Changing a minibinder against a Leptospira PilZ domain-containing protein

The binder covers a surface of this PilZ domain-containing protein built mostly from strands and their neighbouring loops, where hydrophobic side chains lie among polar ones and glycines.

Target sequence: MESERRLPRISPGDFSEFEVHLDLEGITLFGKLGNISEEGLCFLGEDDLLSDEIESQVLGSIVWAKGTKRLFFEGTVMWTQNSKIKNVIYHIAGIQFLEKINLTDSMLARSLEIK

Starting binder, 64 residues: LPEKTVEDYSDEELVNLFYIVLGANQKIGKEIIDKYGELTAEQVKEIVKENPELDEAFMKYINQ

The predicted pose of the binder on its target:
């Protein structure tokens, strides 16, 4: 008898092919891309290190798993929220870009249109 | 395919998905987190009812 382990999708859209790497004062934080707009992104982190970094600036990149290209950004941690659901911990952070990103010309545009 | 609605998610899933949507909508997201703190599913439903732009963003996200 198997346990029902249907976890909520982190990204119901096709963000599963992307990772987010953040550089905070020389420390690299790894996570998944939860959502993105031209103004910011949702970082789904593996730990809660950003919870003490609200208003801190970060450098980062969005990495596409099927390629070697990165979309670089600079942003500010605007808020964080840690949630635990069915033994899955979500370390969520809202990152606001310092300058808007043009998503229509990025590798992300292709992934957002997969269907 | 039938479109998904808020009723297709547990309370915990709904809240968690809403935080993900807020993460990409930074001005509104910061205001909501500042105002409500930790969100409940009831608050999420009230917020989307009162904010059509968030309702549209949420529905688009879950139905992509």
């Amino acid at each position: 008898m198997e346990s029902e382990r249907r976890l909520p999708r982190i990204s119901p859209g096709d963000f599963s092919e992307f990772e987010v790497h953040l550089d905070l004062e020389g420390i690299t934080l790894f996570g998944k891309l939860g959502n993105i707009s031209e103004e910011g992104l949702c970082f789904l982190g593996e730990d809660d290190l950003l919870s003490d970094e609200i208003e801190s600036q970060v450098l980062g990149s969005i990495v596409w798993a099927k390629g070697t290209k990165r979309l670089f950004f600079e942003g500010t941690v605007m808020w964080t929220q840690n949630s635990k659901i069915k033994n899955v911990i979500y370390h969520i952070a809202g990152i606001q870009f310092l300058e808007k990103i043009n998503l229509t010309d990025s590798m992300l545009a292709r992934s957002l249109e997969i269907k | 395919l039938p479109e998904k609605t808020v009723e297709d998610y547990s309370d915990e899933e709904l809240v968690n998905l809403f935080y993900i949507v807020l993460g990409a909508n930074q001005k509104i997201g910061k205001e909501i987190i500042d105002k409500y703190g930790e969100l409940t599913a009831e608050q999420v439903k009230e917020i989307v009812k009162e904010n059509p732009e968030l309702d549209e963003a949420f529905m688009k996200y879950i139905n992509q």

Every structure and binding outcome here is a computed prediction, not a measurement.

At the start, the binder's first helix lies across target Cys42, Trp79, Ile85 and Ile92. Its second helix meets target Trp79 and Gly94 through Gln96, and its fourth reaches target Pro12 and Asn35. Each variant is made from, and compared with, the incumbent, the best design so far. Changed residues always belong to the binder.

Q: In helix 1, Glu13 grazes target Arg6, and Asn16 rests against target Ile85 and Tyr90. Suppose tryptophan were in place of Glu13 and glutamate in place of Asn16. Would predicted binding be poorer?

A: Yes, poorer. No reliable pose emerges, so contacts cannot show which change is responsible.

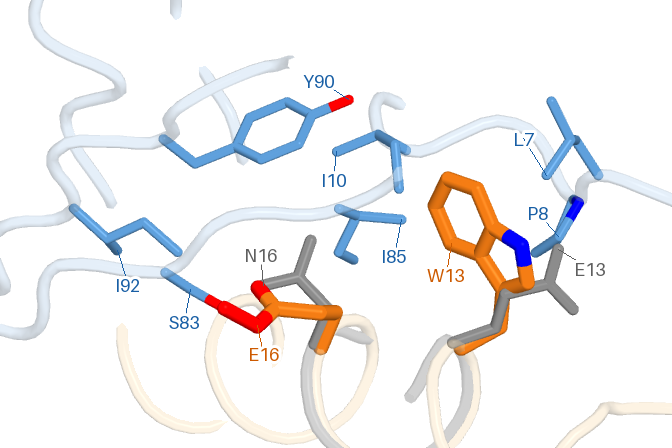
Tryptophan at 13 and glutamate at 16 near target Ile10, Ile85 and Tyr90, with old side chains gray, new ones orange and target residues blue. Only one of the repeated predictions is pictured each time, with dashes for its possible hydrogen bonds; a bond that most other predictions lack is treated as absent in the text.

Q: Is proline in place of Asn16, the neighbour of target Ile85 and Tyr90, a predicted gain, loss or neutral change?

A: A large gain, and this variant becomes the incumbent. Pro16 sits against target Ser83 and Ile85. Binder Tyr19 takes over from Leu22 against target Trp79, and the binder's Ile20 backbone hydrogen-bonds to target Asn35. Proline's compact, rigid ring may seat the helix better.

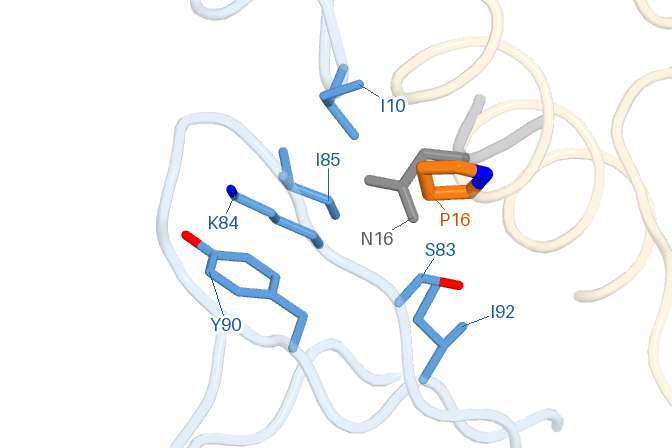
Proline in place of Asn16, with target Ser83, Ile85 and Tyr90.

Q: Pro16 touches target Ser83 and Ile85, while binder Gln43 in helix 3 has no lasting contact. Should asparagine in place of each go into affinity maturation?

A: No; the pair is predicted to undermine binding. Asn16 hydrogen-bonds to target Ser83, but binder Tyr19 and Ile20 lose target Ile92 and Gly34, respectively. Given the previous variant, removing proline is the likelier cause.

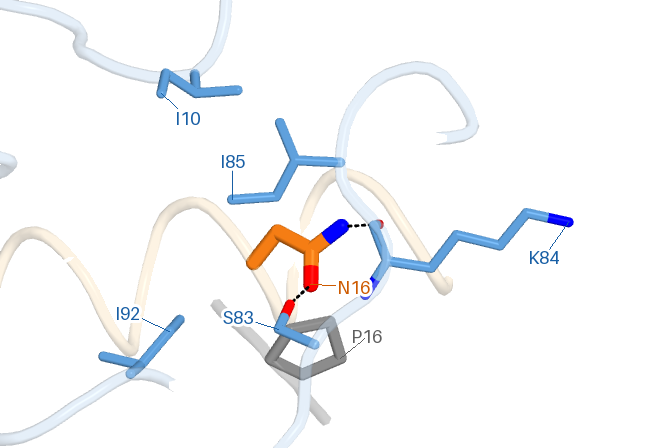
Asparagine in place of Pro16, with target Ser83 and Ile85.

Q: Gly23, in helix 1, lightly brushes target Gly40, Leu41, Cys42 and Trp79. Does alanine in its place hurt predicted binding?

A: Yes, it hurts. The added methyl meets target Cys42, while binder Ala24 trades target Asn35 and Ile36 for Leu112 and Ile114. Even a methyl seems to disturb this close fit.

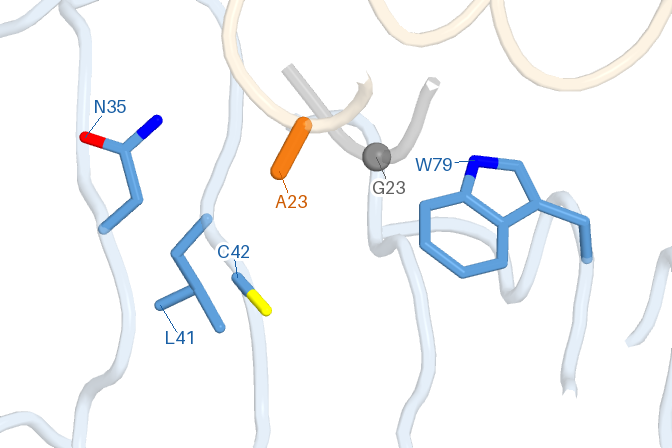
Alanine in place of Gly23, with target Leu41, Cys42 and Trp79.

Q: Ala24, in the following loop, lies against target Asn35 and Ile36, its backbone hydrogen-bonded to target Ser37. With glutamine in its place, would modelled binding be poorer?

A: Yes, poorer. Gln24 keeps the backbone bond and adds a hydrogen bond to target Asn35, but leaves target Ile36. A snug fit may matter more than the extra bond.

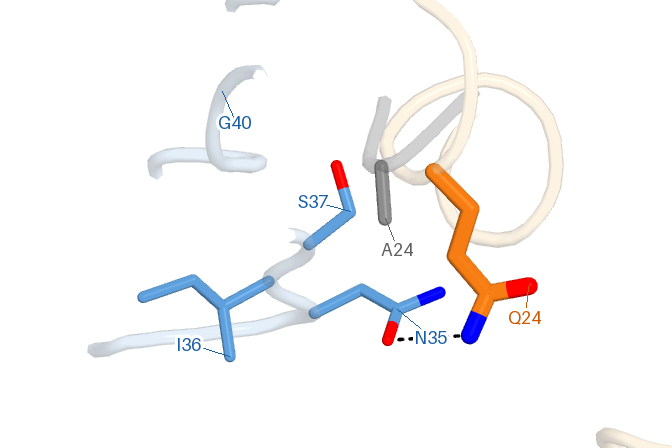
Glutamine in place of Ala24, with target Asn35, Ile36 and Ser37.

Q: Tyr19, in helix 1, contacts target Trp79, Gln81 and Ile92. Tyr61, in helix 4, contacts target Pro12 and Asn35 and hydrogen-bonds to the target's Gly34 backbone. Is phenylalanine in place of Tyr19, with methionine in place of Tyr61, a gain, a loss or neutral?

A: A predicted loss. Phe19 keeps the same partners, whereas Met61 holds target Pro12 but exchanges Gly34 and Asn35 for Leu112. That suggests position 61, though neither change is isolated.

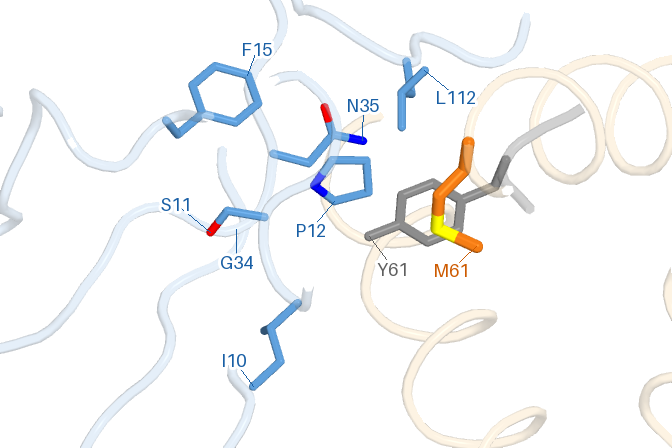
Methionine in place of Tyr61, with target Pro12, Asn35 and Leu112.

Q: Tyr61 contacts target Pro12, Gly34 and Asn35, and the binder's terminal Gln64 skims that proline. Should alanine in place of Tyr61 and phenylalanine in place of Gln64 go forward?

A: No; they seem to weaken computed binding. Ala61 retains only target Pro12, while Phe64 meets target Pro12, Gly13 and Arg110. A ring at the tail apparently cannot replace one at 61.

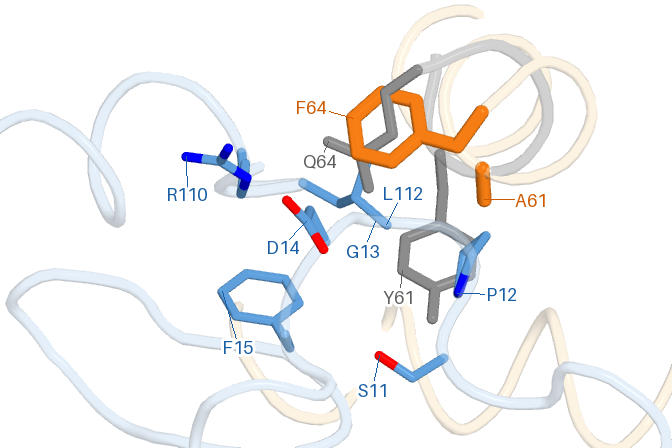
Alanine at 61 and phenylalanine at 64, with target Pro12, Gly13 and Arg110.

Q: Ile20, in helix 1, nestles against target Gly34, Cys42 and Leu44. Does lysine in its place hurt?

A: No, predicted binding is essentially unchanged, and the incumbent stays. Lys20 loses target Leu44 but keeps Gly34, Cys42 and the backbone bond to Asn35. Its hydrocarbon stem probably stands in for isoleucine.

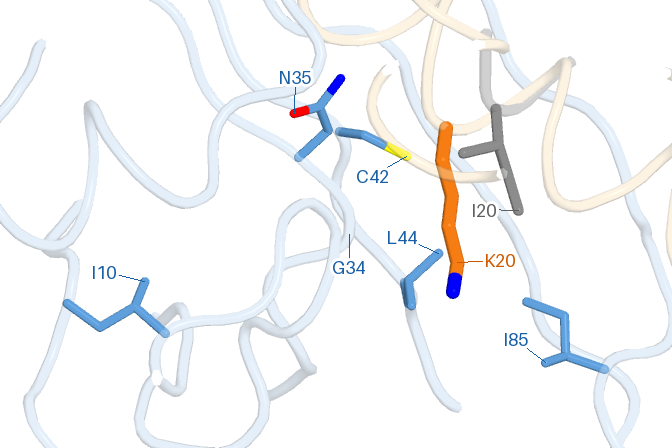
Lysine in place of Ile20, with target Gly34, Cys42 and Leu44.

Q: Tyr9, in the loop before helix 1, leans on target Arg9. Suppose aspartate were in its place. Would the binder be poorer?

A: Yes, it is predicted to be, although Asp9 forms a salt bridge with target Lys86. That charge pair may not repay the lost aromatic packing.

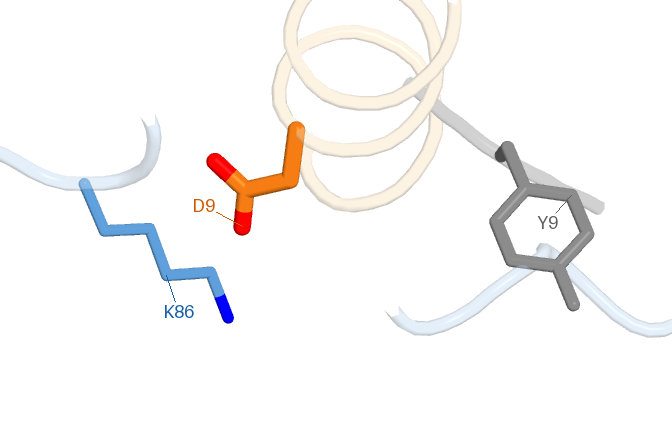
Aspartate in place of Tyr9, with target Lys86 and the old binder laid onto the new pose.

Q: Is tyrosine in place of Gly23, which skims target Gly40 through Cys42 and Trp79, a gain, a loss or neutral?

A: A large predicted loss, with no dependable pose. As the alanine variant suggests, there is probably no room for a side chain.

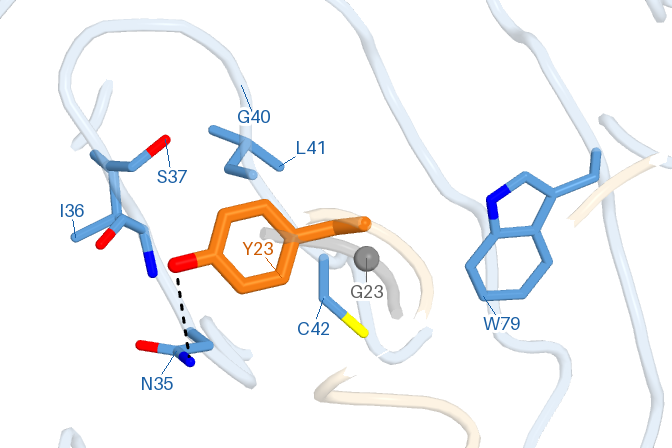
Tyrosine in place of Gly23, with target Gly40, Cys42 and Trp79.

Q: Tyr19 touches target Trp79, Gln81 and Ile92, and Ala24 touches target Asn35 through Ser37. Should leucine in place of Tyr19 and serine in place of Ala24 go into affinity maturation?

A: Optional; modelled binding seems unaffected, and the incumbent stays. Leu19 keeps the same partners, suggesting that hydrophobic bulk suffices there. Ser24 only grazes target Asn35 and Ser37, while the binder's Leu39 backbone gains a hydrogen bond to target Gln81.

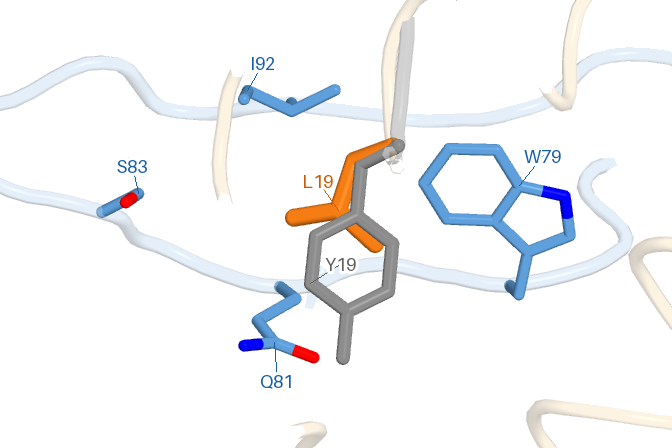
Leucine in place of Tyr19, with target Trp79, Gln81 and Ile92.

Q: Glu13 now rests on target Ile10, and Gly23 lies close to target Cys42 and Trp79. Does tryptophan in place of Glu13, with leucine in place of Gly23, hurt predicted binding?

A: Yes, severely, and the binder cannot be placed reliably. Crowding at 23 would fit earlier results, but Trp13 may contribute.

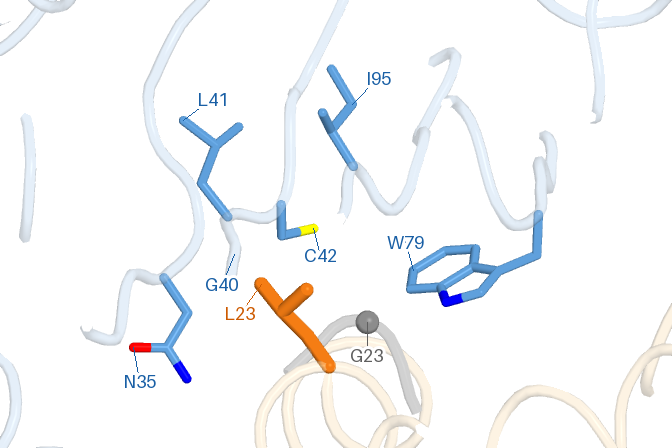
Leucine in place of Gly23, with target Leu41, Cys42 and Trp79.

Q: Suppose lysine were in place of Ala24, against target Asn35, Ile36 and Ser37. Would expected binding be poorer?

A: Yes, far poorer, with no trustworthy pose. Together with glutamine and serine, this suggests that the site accepts only small residues.

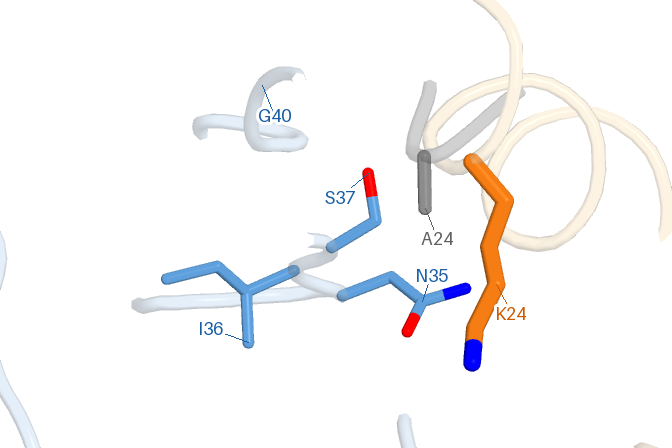
Lysine in place of Ala24, with target Asn35, Ile36 and Ser37.

Q: In helix 1, Leu17 contacts target Ile10 and Leu22 brushes target Trp79. Is lysine in place of Leu17, with glutamate in place of Leu22, a gain, a loss or neutral?

A: A large predicted loss, leaving the pose uncertain. Charges beside these hydrophobic target residues may be costly, but the changes cannot be judged separately.

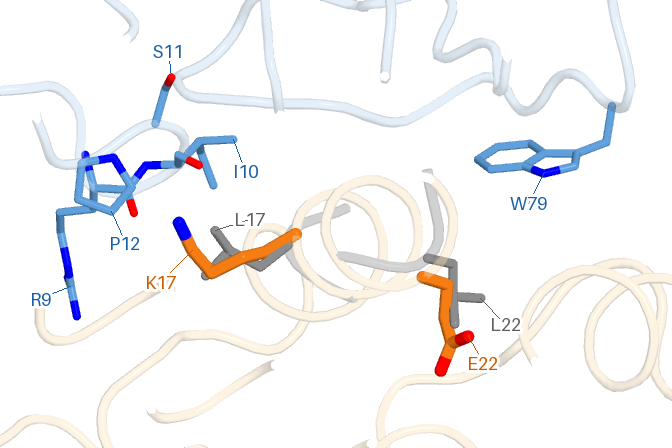
Lysine at 17 and glutamate at 22, laid onto the earlier design's pose, with target Ile10 and Trp79.

Q: Gln26, in helix 2, hydrogen-bonds to target Trp79 and lies along target Gly94 through Gln96. Should glycine in its place go forward?

A: Yes; it seems to boost predicted binding, making a new incumbent. Gly26 only skims target Met78 and Trp79, but the pose shifts. Binder Leu22 regains target Trp79, and binder Ala24 bonds backbone to backbone with target Gly40, though binder Ile20 loses its bond to target Asn35. Removing the long side chain may let the binder settle better.

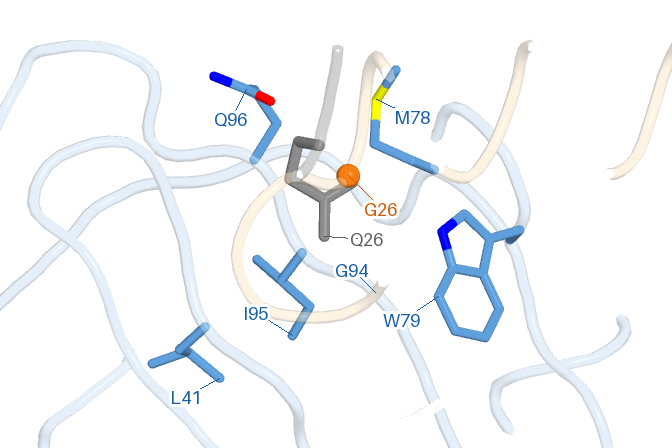
Glycine in place of Gln26, with target Met78, Trp79 and Gln96.

Q: Gly26 grazes target Met78 and Trp79. Tyr61 now touches target Ser11, Pro12, Phe15 and Asn35, hydrogen-bonding to target Ser11 and Gly34. Does proline in place of Gly26, with phenylalanine in place of Tyr61, hurt?

A: No, the pair helps predicted binding, and both are kept. Pro26 fits against target Gly40, Met78 and Gly94 through Gln96, its backbone hydrogen-bonded to target Trp79. Phe61 keeps target Ser11, Pro12 and Asn35 without tyrosine's hydrogen bonds. Proline may fill the space compactly, but neither change can take sole credit.

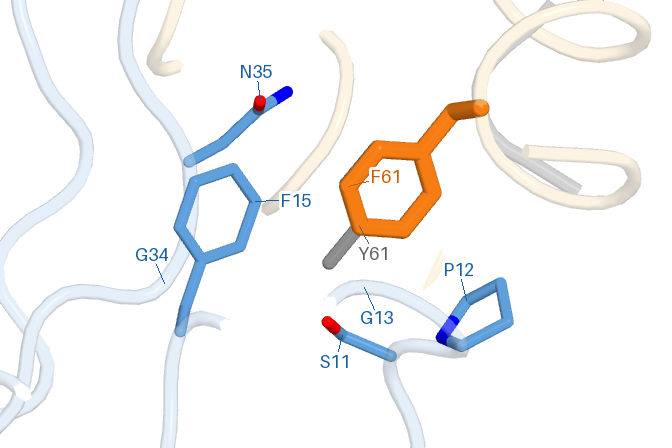
Phenylalanine in place of Tyr61, with target Ser11, Pro12 and Asn35.

The best design carries Pro16, Pro26 and Phe61 and is predicted to bind far better than the start: LPEKTVEDYSDEELVPLFYIVLGANPKIGKEIIDKYGELTAEQVKEIVKENPELDEAFMKFINQ

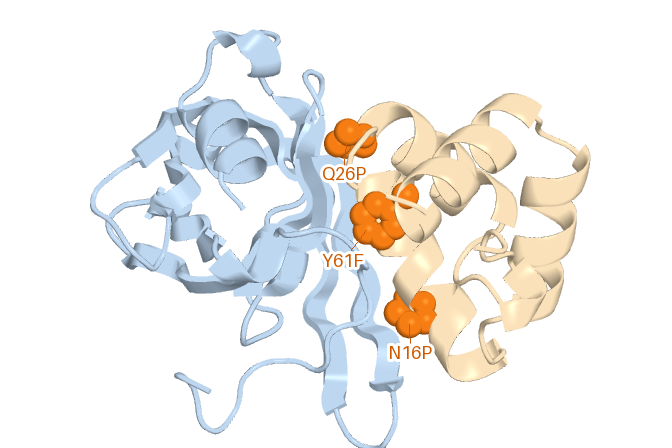
The final complex, target pale blue and binder pale orange, with side chains that differ from the start as orange spheres.

The predictions favor compact residues where the binder approaches the target's strands: proline at 16 against target Ser83 and Ile85, glycine at 23 over target Cys42, a small residue at 24 beside target Asn35, and glycine or proline at 26 near target Trp79. They favor hydrocarbon bulk at binder positions 19 and 20, with some latitude in identity, and probably an aromatic ring at 61 against target Pro12 and Asn35.

They disfavor side chains at 23, long ones at 24, aspartate at 9, and charges at 17 and 22 together. On this surface, an extra hydrogen bond or salt bridge does not appear to make up for disturbed packing.